Designing a minibinder against ribosomal protein bS6

A binder on this site has to cover a hydrophobic patch of beta sheet while accommodating the acidic and basic side chains around it, which are costly to bury without partners. The sheet belongs to small ribosomal subunit protein bS6 from unclassified candidate division NC10.

Target sequence: MSGMRSYELIAVYDPALSEEAVEGGIERLRGLIEKGGGQVQEVQKGGKKRLAYEIKKKREGVYVLCRFTATPAALLEVERNLRITESVLRYLSVRVEEPRARRPEGPEKAPVAQATEEAS

Starting binder sequence: GLEELLKEFREYFKKLLEELKGKFSEEQMKDLRQDFDMIMEYLIFISGRPLEELRRRFRRAMKEIVEAIAARQ

Predicted complex (target, then binder):
């Protein structure tokens, strides 16, 4: 059976990294995810932002949000990589719950408002 | 708005810490605080999303980190 789950991962990179170095880190994560059979759906770079607390004497960090699918094993590999990457100050992965609705979608549009709300 | 919601989350967390103080080890409490900080940073990062989504994400994330930390012995 499919072991794919949806995740969002937020990572905070050392503010001293060049934009190229941050991009390299993102590409490494993408490679790990894809090597494990997952798929990167979106990457959002938040730029340099002030941290709520100091992390390792840093008051700023470069935020990156990645939305992706992965098996649990692939997620563990991604987290392991981040854990040993000195330029990553912190990270958190959040499992995103997805509906199991499947729609056979061809060229024509299906009614998308099939969410059934049940008044109690 | 957003500021009211974030205040609500912080108040929830303070109460949670008090309830868990005698049940979690010092190490578990440290992990919980660190994870809460990251959840808040994550929610601020996605704060352009609807407030209802922020609340759902907070509730789920908090439940999952508490369960994960509790399972570590």
């Amino acid at each position: 059976m499919s072991g794919m789950r949806s995740y969002e991962l937020i990572a905070v990179y050392d503010p001293a990294l060049s934009e190229e170095a941050v991009e390299g880190g993102i590409e490494r994560l993408r490679g790990l995810i894809e090597k494990g059979g997952g798929q990167v759906q979106e990457v959002q770079k938040g730029g340099k932002k002030r941290l709520a607390y100091e992390i390792k004497k840093k008051r700023e960090g470069v935020y990156v949000l990645c939305r992706f699918t992965a098996t649990p094993a692939a997620l563990l590999e991604v987290e392991r990589n981040l854990r040993i990457t000195e330029s990553v100050l912190r990270y958190l992965s959040v499992r995103v719950e997805e509906p199991r609705a499947r729609r056979p979608e061809g060229p024509e549009k299906a009614p998308v408002a099939q969410a059934t709300e049940e008044a109690s | 708005g957003l500021e009211e919601l974030l205040k609500e989350f912080r108040e929830y967390f303070k109460k949670l810490l008090e309830e868990l103080k005698g049940k979690f080890s010092e190490e578990q409490m440290k992990d919980l605080r660190q994870d809460f900080d990251m959840i808040m940073e994550y929610l601020i990062f996605i704060s352009g999303r609807p407030l209802e989504e922020l609340r759902r994400r907070f509730r789920r994330a908090m439940k999952e980190i508490v369960e994960a930390i509790a399972a570590r012995q």

The binder is a helical protein of 73 residues that lays its second helix across the sheet, with further contacts from the following loop and third helix. All structures and outcomes here are computed, so every statement about binding is a prediction and none is a measurement. Each variant is compared with its parent, the best design so far.

1. What happens when Phe45Pro and Glu64Ser are made together? The modelled interaction gets weaker, and the parent stays. Binder Phe45, in the second helix, rests against target Gln44, Gly46, Lys49, Tyr63 and Leu65, while Glu64, in the third, only grazes target Arg95. Neither replacement keeps a steady contact, and the binder shifts. Lost packing and proline's tendency to disrupt helices are plausible causes, though the two mutations are not separated.

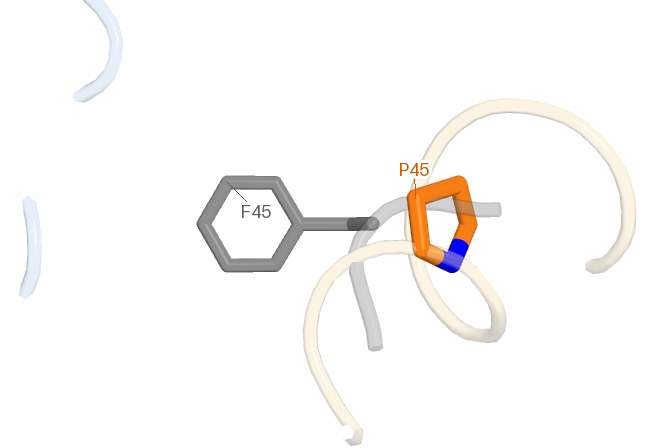
Phe45Pro, with the old binder laid onto the new pose, the old side chain gray and the new one orange; target residues, blue in other close-ups, are too distant to be drawn. Throughout, dashed lines are the polar contacts of just the one model drawn; the text follows the consensus of the predictions, so the two can differ.

2. How does Tyr42Asp fare? It weakens the modelled interaction and is dropped. From the second helix, binder Tyr42 hydrogen-bonds to target Glu8 and covers Ile10, Leu65 and Val94. The variant cannot be placed with confidence, but aspartate would presumably leave that hydrophobic surface uncovered and bring a negative charge near Glu8.

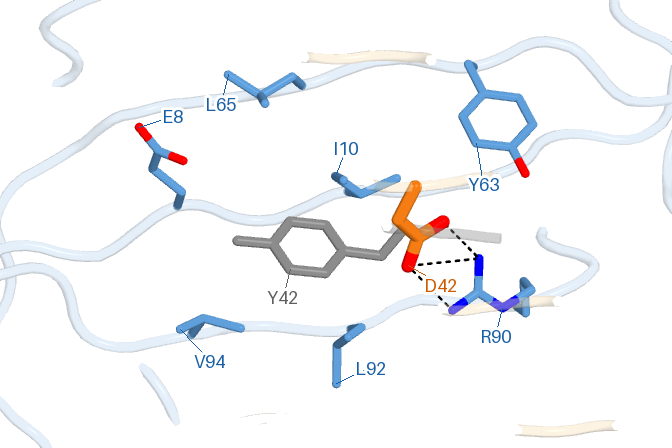
Tyr42Asp, with target residues including Glu8, Ile10, Leu65 and Val94.

3. What comes of pairing Gln34Trp with Arg57Tyr? Predicted binding is weaker, so neither is kept. In the parent, Gln34 of the second helix lies against target Arg90, and Arg57 of the third forms a salt bridge with target Glu8 and touches Val96. No reliable pose emerges to show which mutation is responsible.

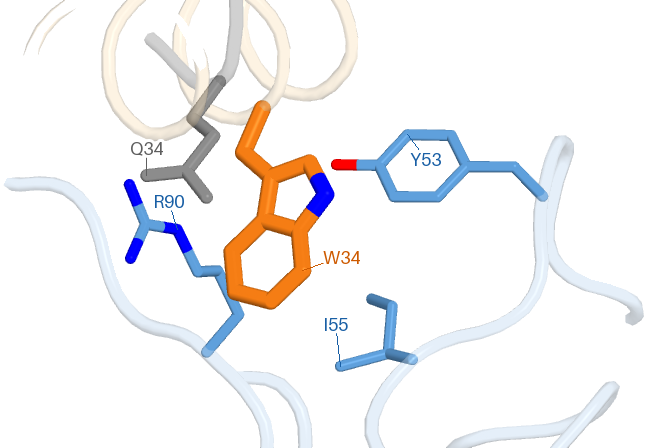
Gln34Trp beside target Tyr53, Ile55 and Arg90.

4. What does Arg57Tyr do alone? The modelled interaction again weakens, and the parent is retained. The tyrosine touches target Glu8, Val94 and Val96 but cannot form the salt bridge. The binder moves, its Ile65 reaching target Leu92 and its Phe45 leaving target Tyr63. Packing seems a poor substitute for charge pairing here.

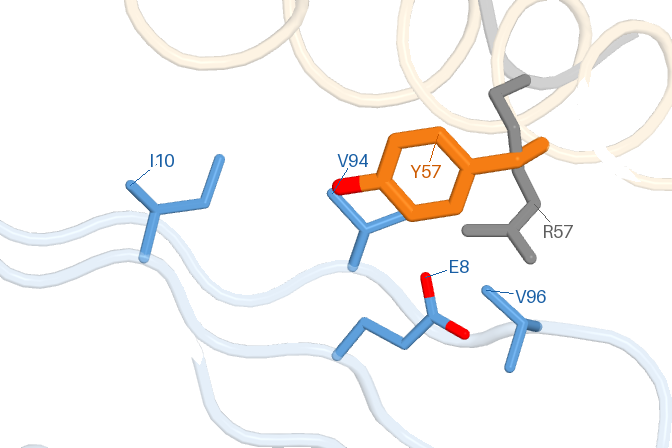
Arg57Tyr with target Glu8, Ile10, Val94 and Val96.

5. What about Arg49Asn together with Arg57Glu? The modelled interaction becomes far weaker, and both are discarded. Binder Arg49, in the loop, pairs with target Glu8 just as Arg57 does, although it also sits near the like-charged target Arg67. The variant's placement is uncertain. Removing both positive partners of Glu8 and making one negative probably turns attraction into repulsion.

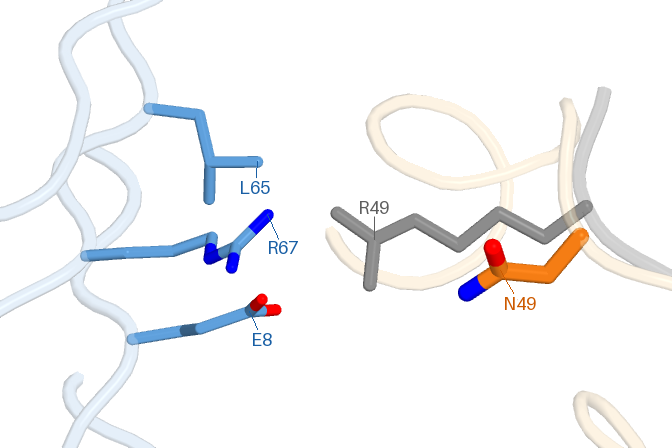
Arg49Asn, with the variant laid onto the parent's pose, near target Glu8, Leu65 and Arg67.

6. How does the interface respond to Phe45Met? The modelled interaction gets far stronger, and this variant becomes the parent. Methionine keeps only target Gln44 and Leu65 among the ring's partners, but contacts appear along the helix. Binder Asp37 hydrogen-bonds to the backbone of target Ala52, and binder Met38 and Glu41 reach target Ala11 and Ile10, respectively. A slimmer, flexible side chain may let the helix settle more closely.

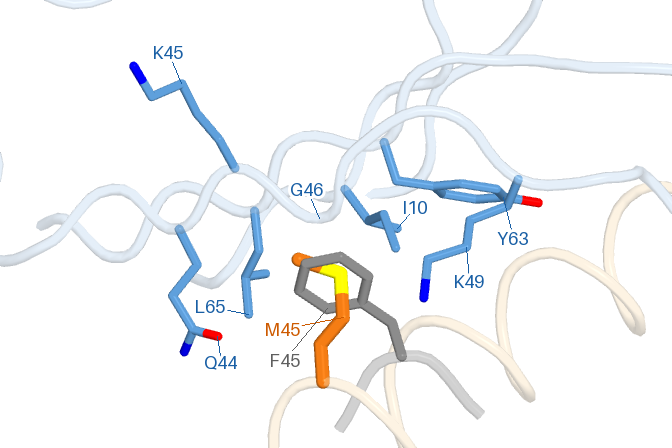
Phe45Met among target residues including Gln44, Gly46, Lys49, Tyr63 and Leu65.

7. What follows from Glu41Asp? Predicted binding falls sharply, so glutamate stays. In the parent's second helix, Glu41 lies against target Ile10 and Tyr63 and forms a salt bridge with Lys49. Aspartate hydrogen-bonds to Tyr63 but loses the other partners, probably because it is a carbon shorter. Binder Gln34 also loses a hydrogen bond to the backbone of target Glu54.

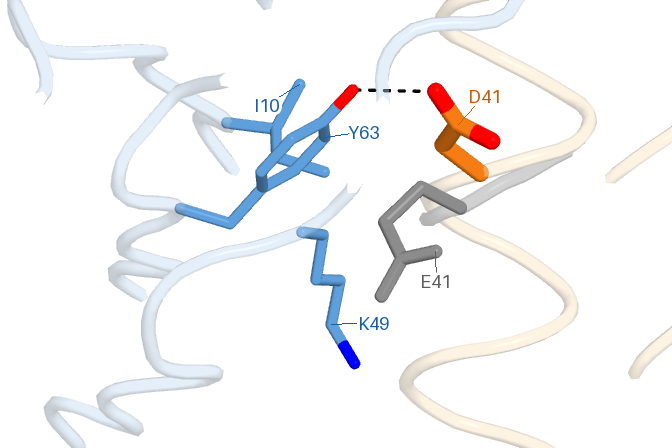
Glu41Asp with target Ile10, Lys49 and Tyr63.

8. What is the effect of Asp35Glu? The modelled interaction is much weaker, and the mutation is dropped. Either acid at this second-helix position pairs with target Arg90. With the longer one, however, binder Asp31 loses its own salt bridge to Arg90, binder Arg33 leaves target Tyr53, and binder Gln34 loses its bond to the target backbone. The extra length may disturb this polar network.

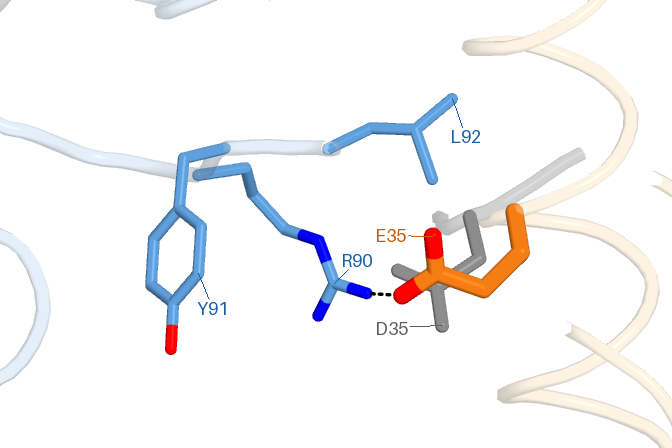
Asp35Glu next to target Arg90, Tyr91 and Leu92.

9. How does Met45Tyr compare with its parent? It makes the modelled interaction far weaker, so methionine remains. Tyrosine touches target Ile10, Lys49, Tyr63 and Leu65 and hydrogen-bonds to the Gly46 backbone. Yet the binder shifts, and although its Glu41 gains hydrogen bonds, its Asp31, Arg33 and Gln34 lose contacts. Accommodating a ring here appears to cost the other end of the helix its fit.

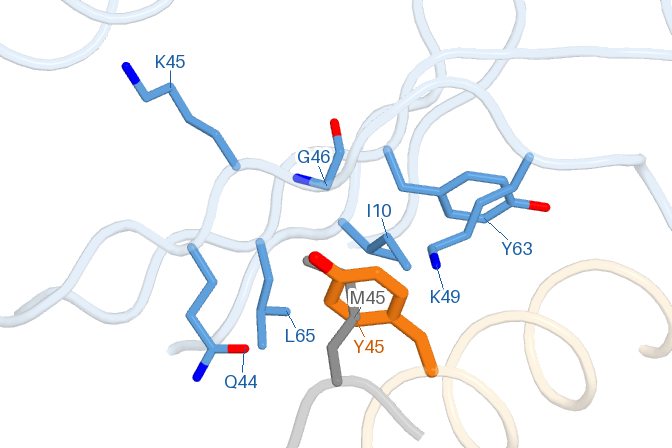
Met45Tyr among target residues including Ile10, Gly46, Lys49, Tyr63 and Leu65.

10. What do Phe13Ala and Asp35Gly do in combination? They greatly weaken the modelled interaction, and neither is carried forward. Binder Phe13, in the first helix, only brushes target Tyr53, and alanine makes no lasting contact. Glycine gives up the salt bridge to target Arg90 and just grazes Ala115 in a shifted pose. The lost charge pair or looser packing within the binder could be responsible.

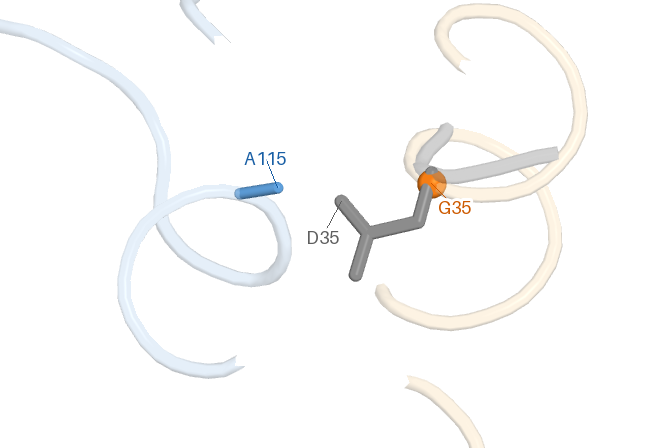
Asp35Gly near target Ala115, with the old binder laid onto the new pose.

11. Where does Asp35Trp lead? The modelled interaction gets far weaker, leaving the parent in place. Tryptophan lies against target Arg90, Tyr91 and Leu92 without a salt bridge, while binder Gln34, Asp37 and Ile39 lose their packing against target Arg90, Tyr53 and Leu92, respectively. Together, the variants at this position suggest that both charge and compact size matter.

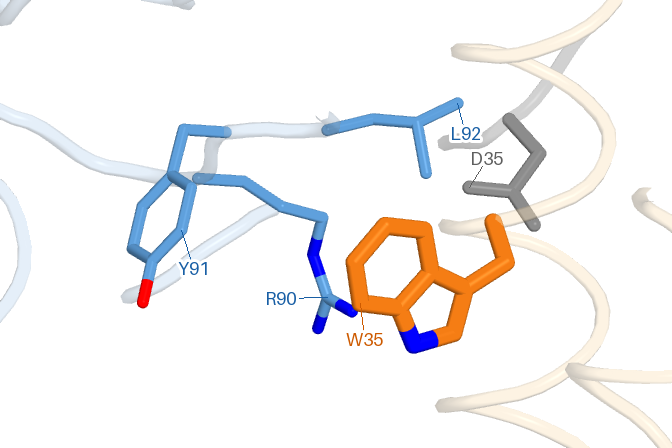
Asp35Trp with target Arg90, Tyr91 and Leu92.

12. What happens with Arg60Asn? Predicted binding is about the same, and the parent is kept. From the third helix, binder Arg60 hydrogen-bonds to the backbone of target Arg95 and pairs with Glu97, which asparagine scarcely reaches. These polar contacts may be worth little because water competes for them.

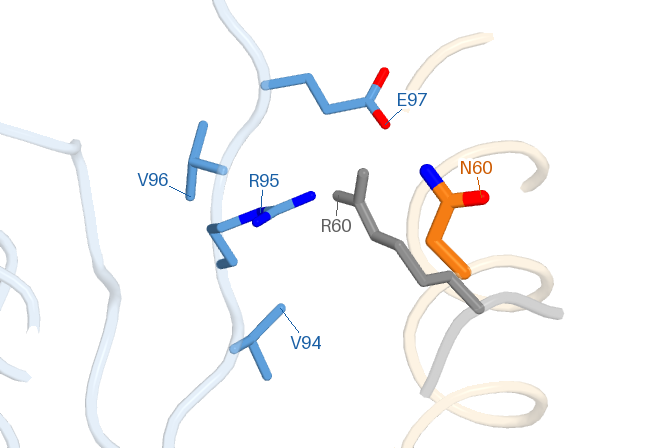
Arg60Asn beside target Val94, Arg95, Val96 and Glu97.

13. How does Asp37Gly fare? The modelled interaction strengthens, making this the new parent. Binder Asp37, in the second helix, hydrogen-bonds to the backbone of target Ala52 and leans on Ala52 and Tyr53. Glycine only skims these and Tyr63, so the contacts do not explain the gain. One possibility is that partly burying the acid costs more than its hydrogen bond returns.

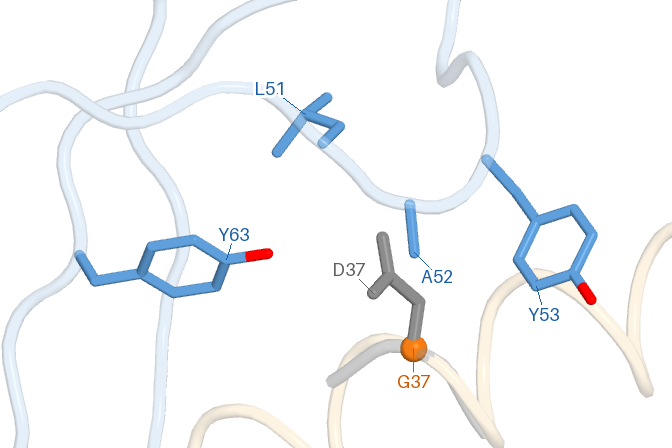
Asp37Gly with target Leu51, Ala52, Tyr53 and Tyr63.

14. What comes of combining Ile39Leu and Glu41Gln? The modelled interaction gets stronger, and both pass into the parent. Leucine, also in the second helix, meets target Leu92 as isoleucine does. Glutamine keeps target Ile10 and Tyr63 but gives up the Lys49 salt bridge, and binder Met38 gains contact with target Tyr63. Neither mutation can be credited alone, but binder position 41 apparently needs no charge.

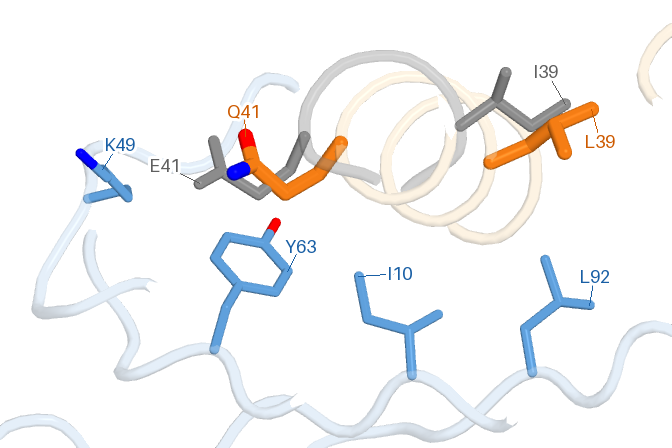
Glu41Gln and Ile39Leu with target Ile10, Lys49, Tyr63 and Leu92.

15. What does Asp31Glu do? It leaves the modelled interaction essentially unchanged and is not adopted. Binder Asp31, early in the second helix, forms a salt bridge with target Arg90, whereas glutamate makes only glancing contact as the pose shifts. This bridge seems dispensable, so its loss alone is unlikely to explain the earlier declines.

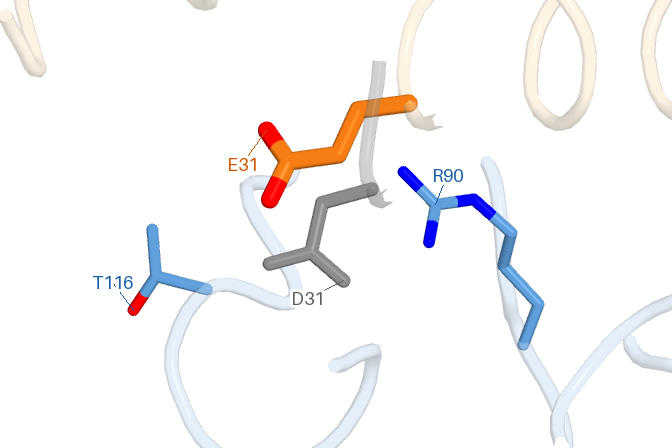
Asp31Glu near target Arg90 and Thr116.

16. What is the effect of Gln41Met? Predicted binding holds roughly level, and glutamine stays. Methionine keeps the contacts with target Ile10 and Tyr63 and adds Lys49, while the binder shifts and its Arg60 stops packing against target Glu97. This fits the idea that reach matters more than polarity at binder position 41.

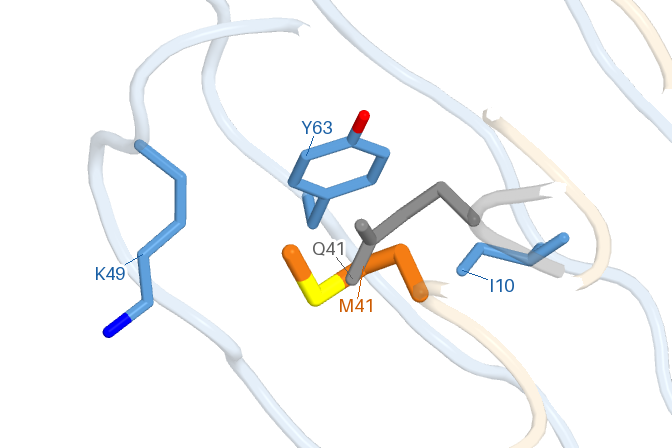
Gln41Met with target Ile10, Lys49 and Tyr63.

17. How does the interface respond to Met38Tyr? The modelled interaction becomes far weaker, and the parent stands. Binder Met38, midway along the second helix, nestles among target Ile10, Ala11, Val12, Tyr63, Arg90, Tyr91 and Leu92. The variant has no dependable pose, perhaps because a rigid ring with a polar tip cannot fit the space that methionine fills.

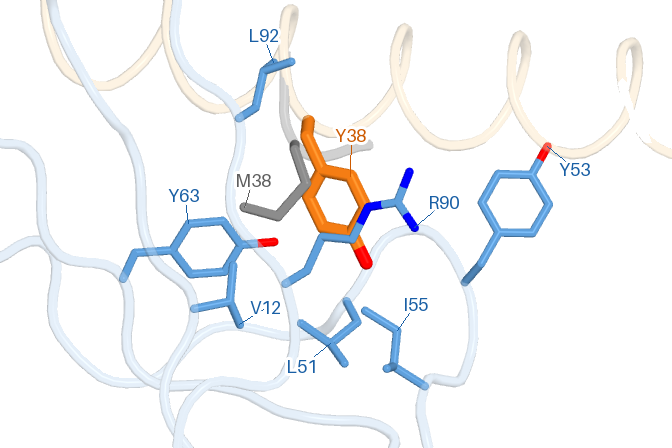
Met38Tyr among target residues including Val12, Tyr63, Arg90 and Leu92.

The best design carries Asp37Gly, Ile39Leu, Glu41Gln and Phe45Met. Its interface is confidently predicted, and its modelled interaction is far stronger than that of the start.

Final binder sequence: GLEELLKEFREYFKKLLEELKGKFSEEQMKDLRQDFGMLMQYLIMISGRPLEELRRRFRRAMKEIVEAIAARQ

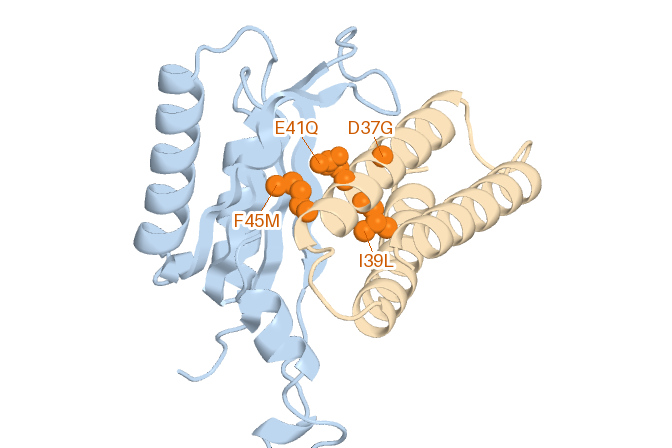
The whole final complex, with the target pale blue, the binder pale orange and the side chains that differ from the start as orange spheres.

What does this target want from a binder? The predictions favor a helix that presents Met38 and Tyr42 to the hydrophobic patch around target Ile10, with binder Leu39 against target Leu92. Along that helix they prefer flexible methionine at 45, glycine over aspartate at 37, and a side chain at 41 with the reach of glutamine or methionine. Around the patch they favor matched charges, with binder Asp35 facing target Arg90 and binder Arg57, probably helped by Arg49, facing target Glu8. The hydrogen bond from binder Gln34 to the target backbone also looks worth preserving, while binder positions 31 and 60 tolerate the replacements tried. The predictions argue against tyrosine at 38, an aromatic ring and probably proline at 45, aspartate at 41 or 42, a longer or bulkier residue at 35, and losing the positive charge at 57.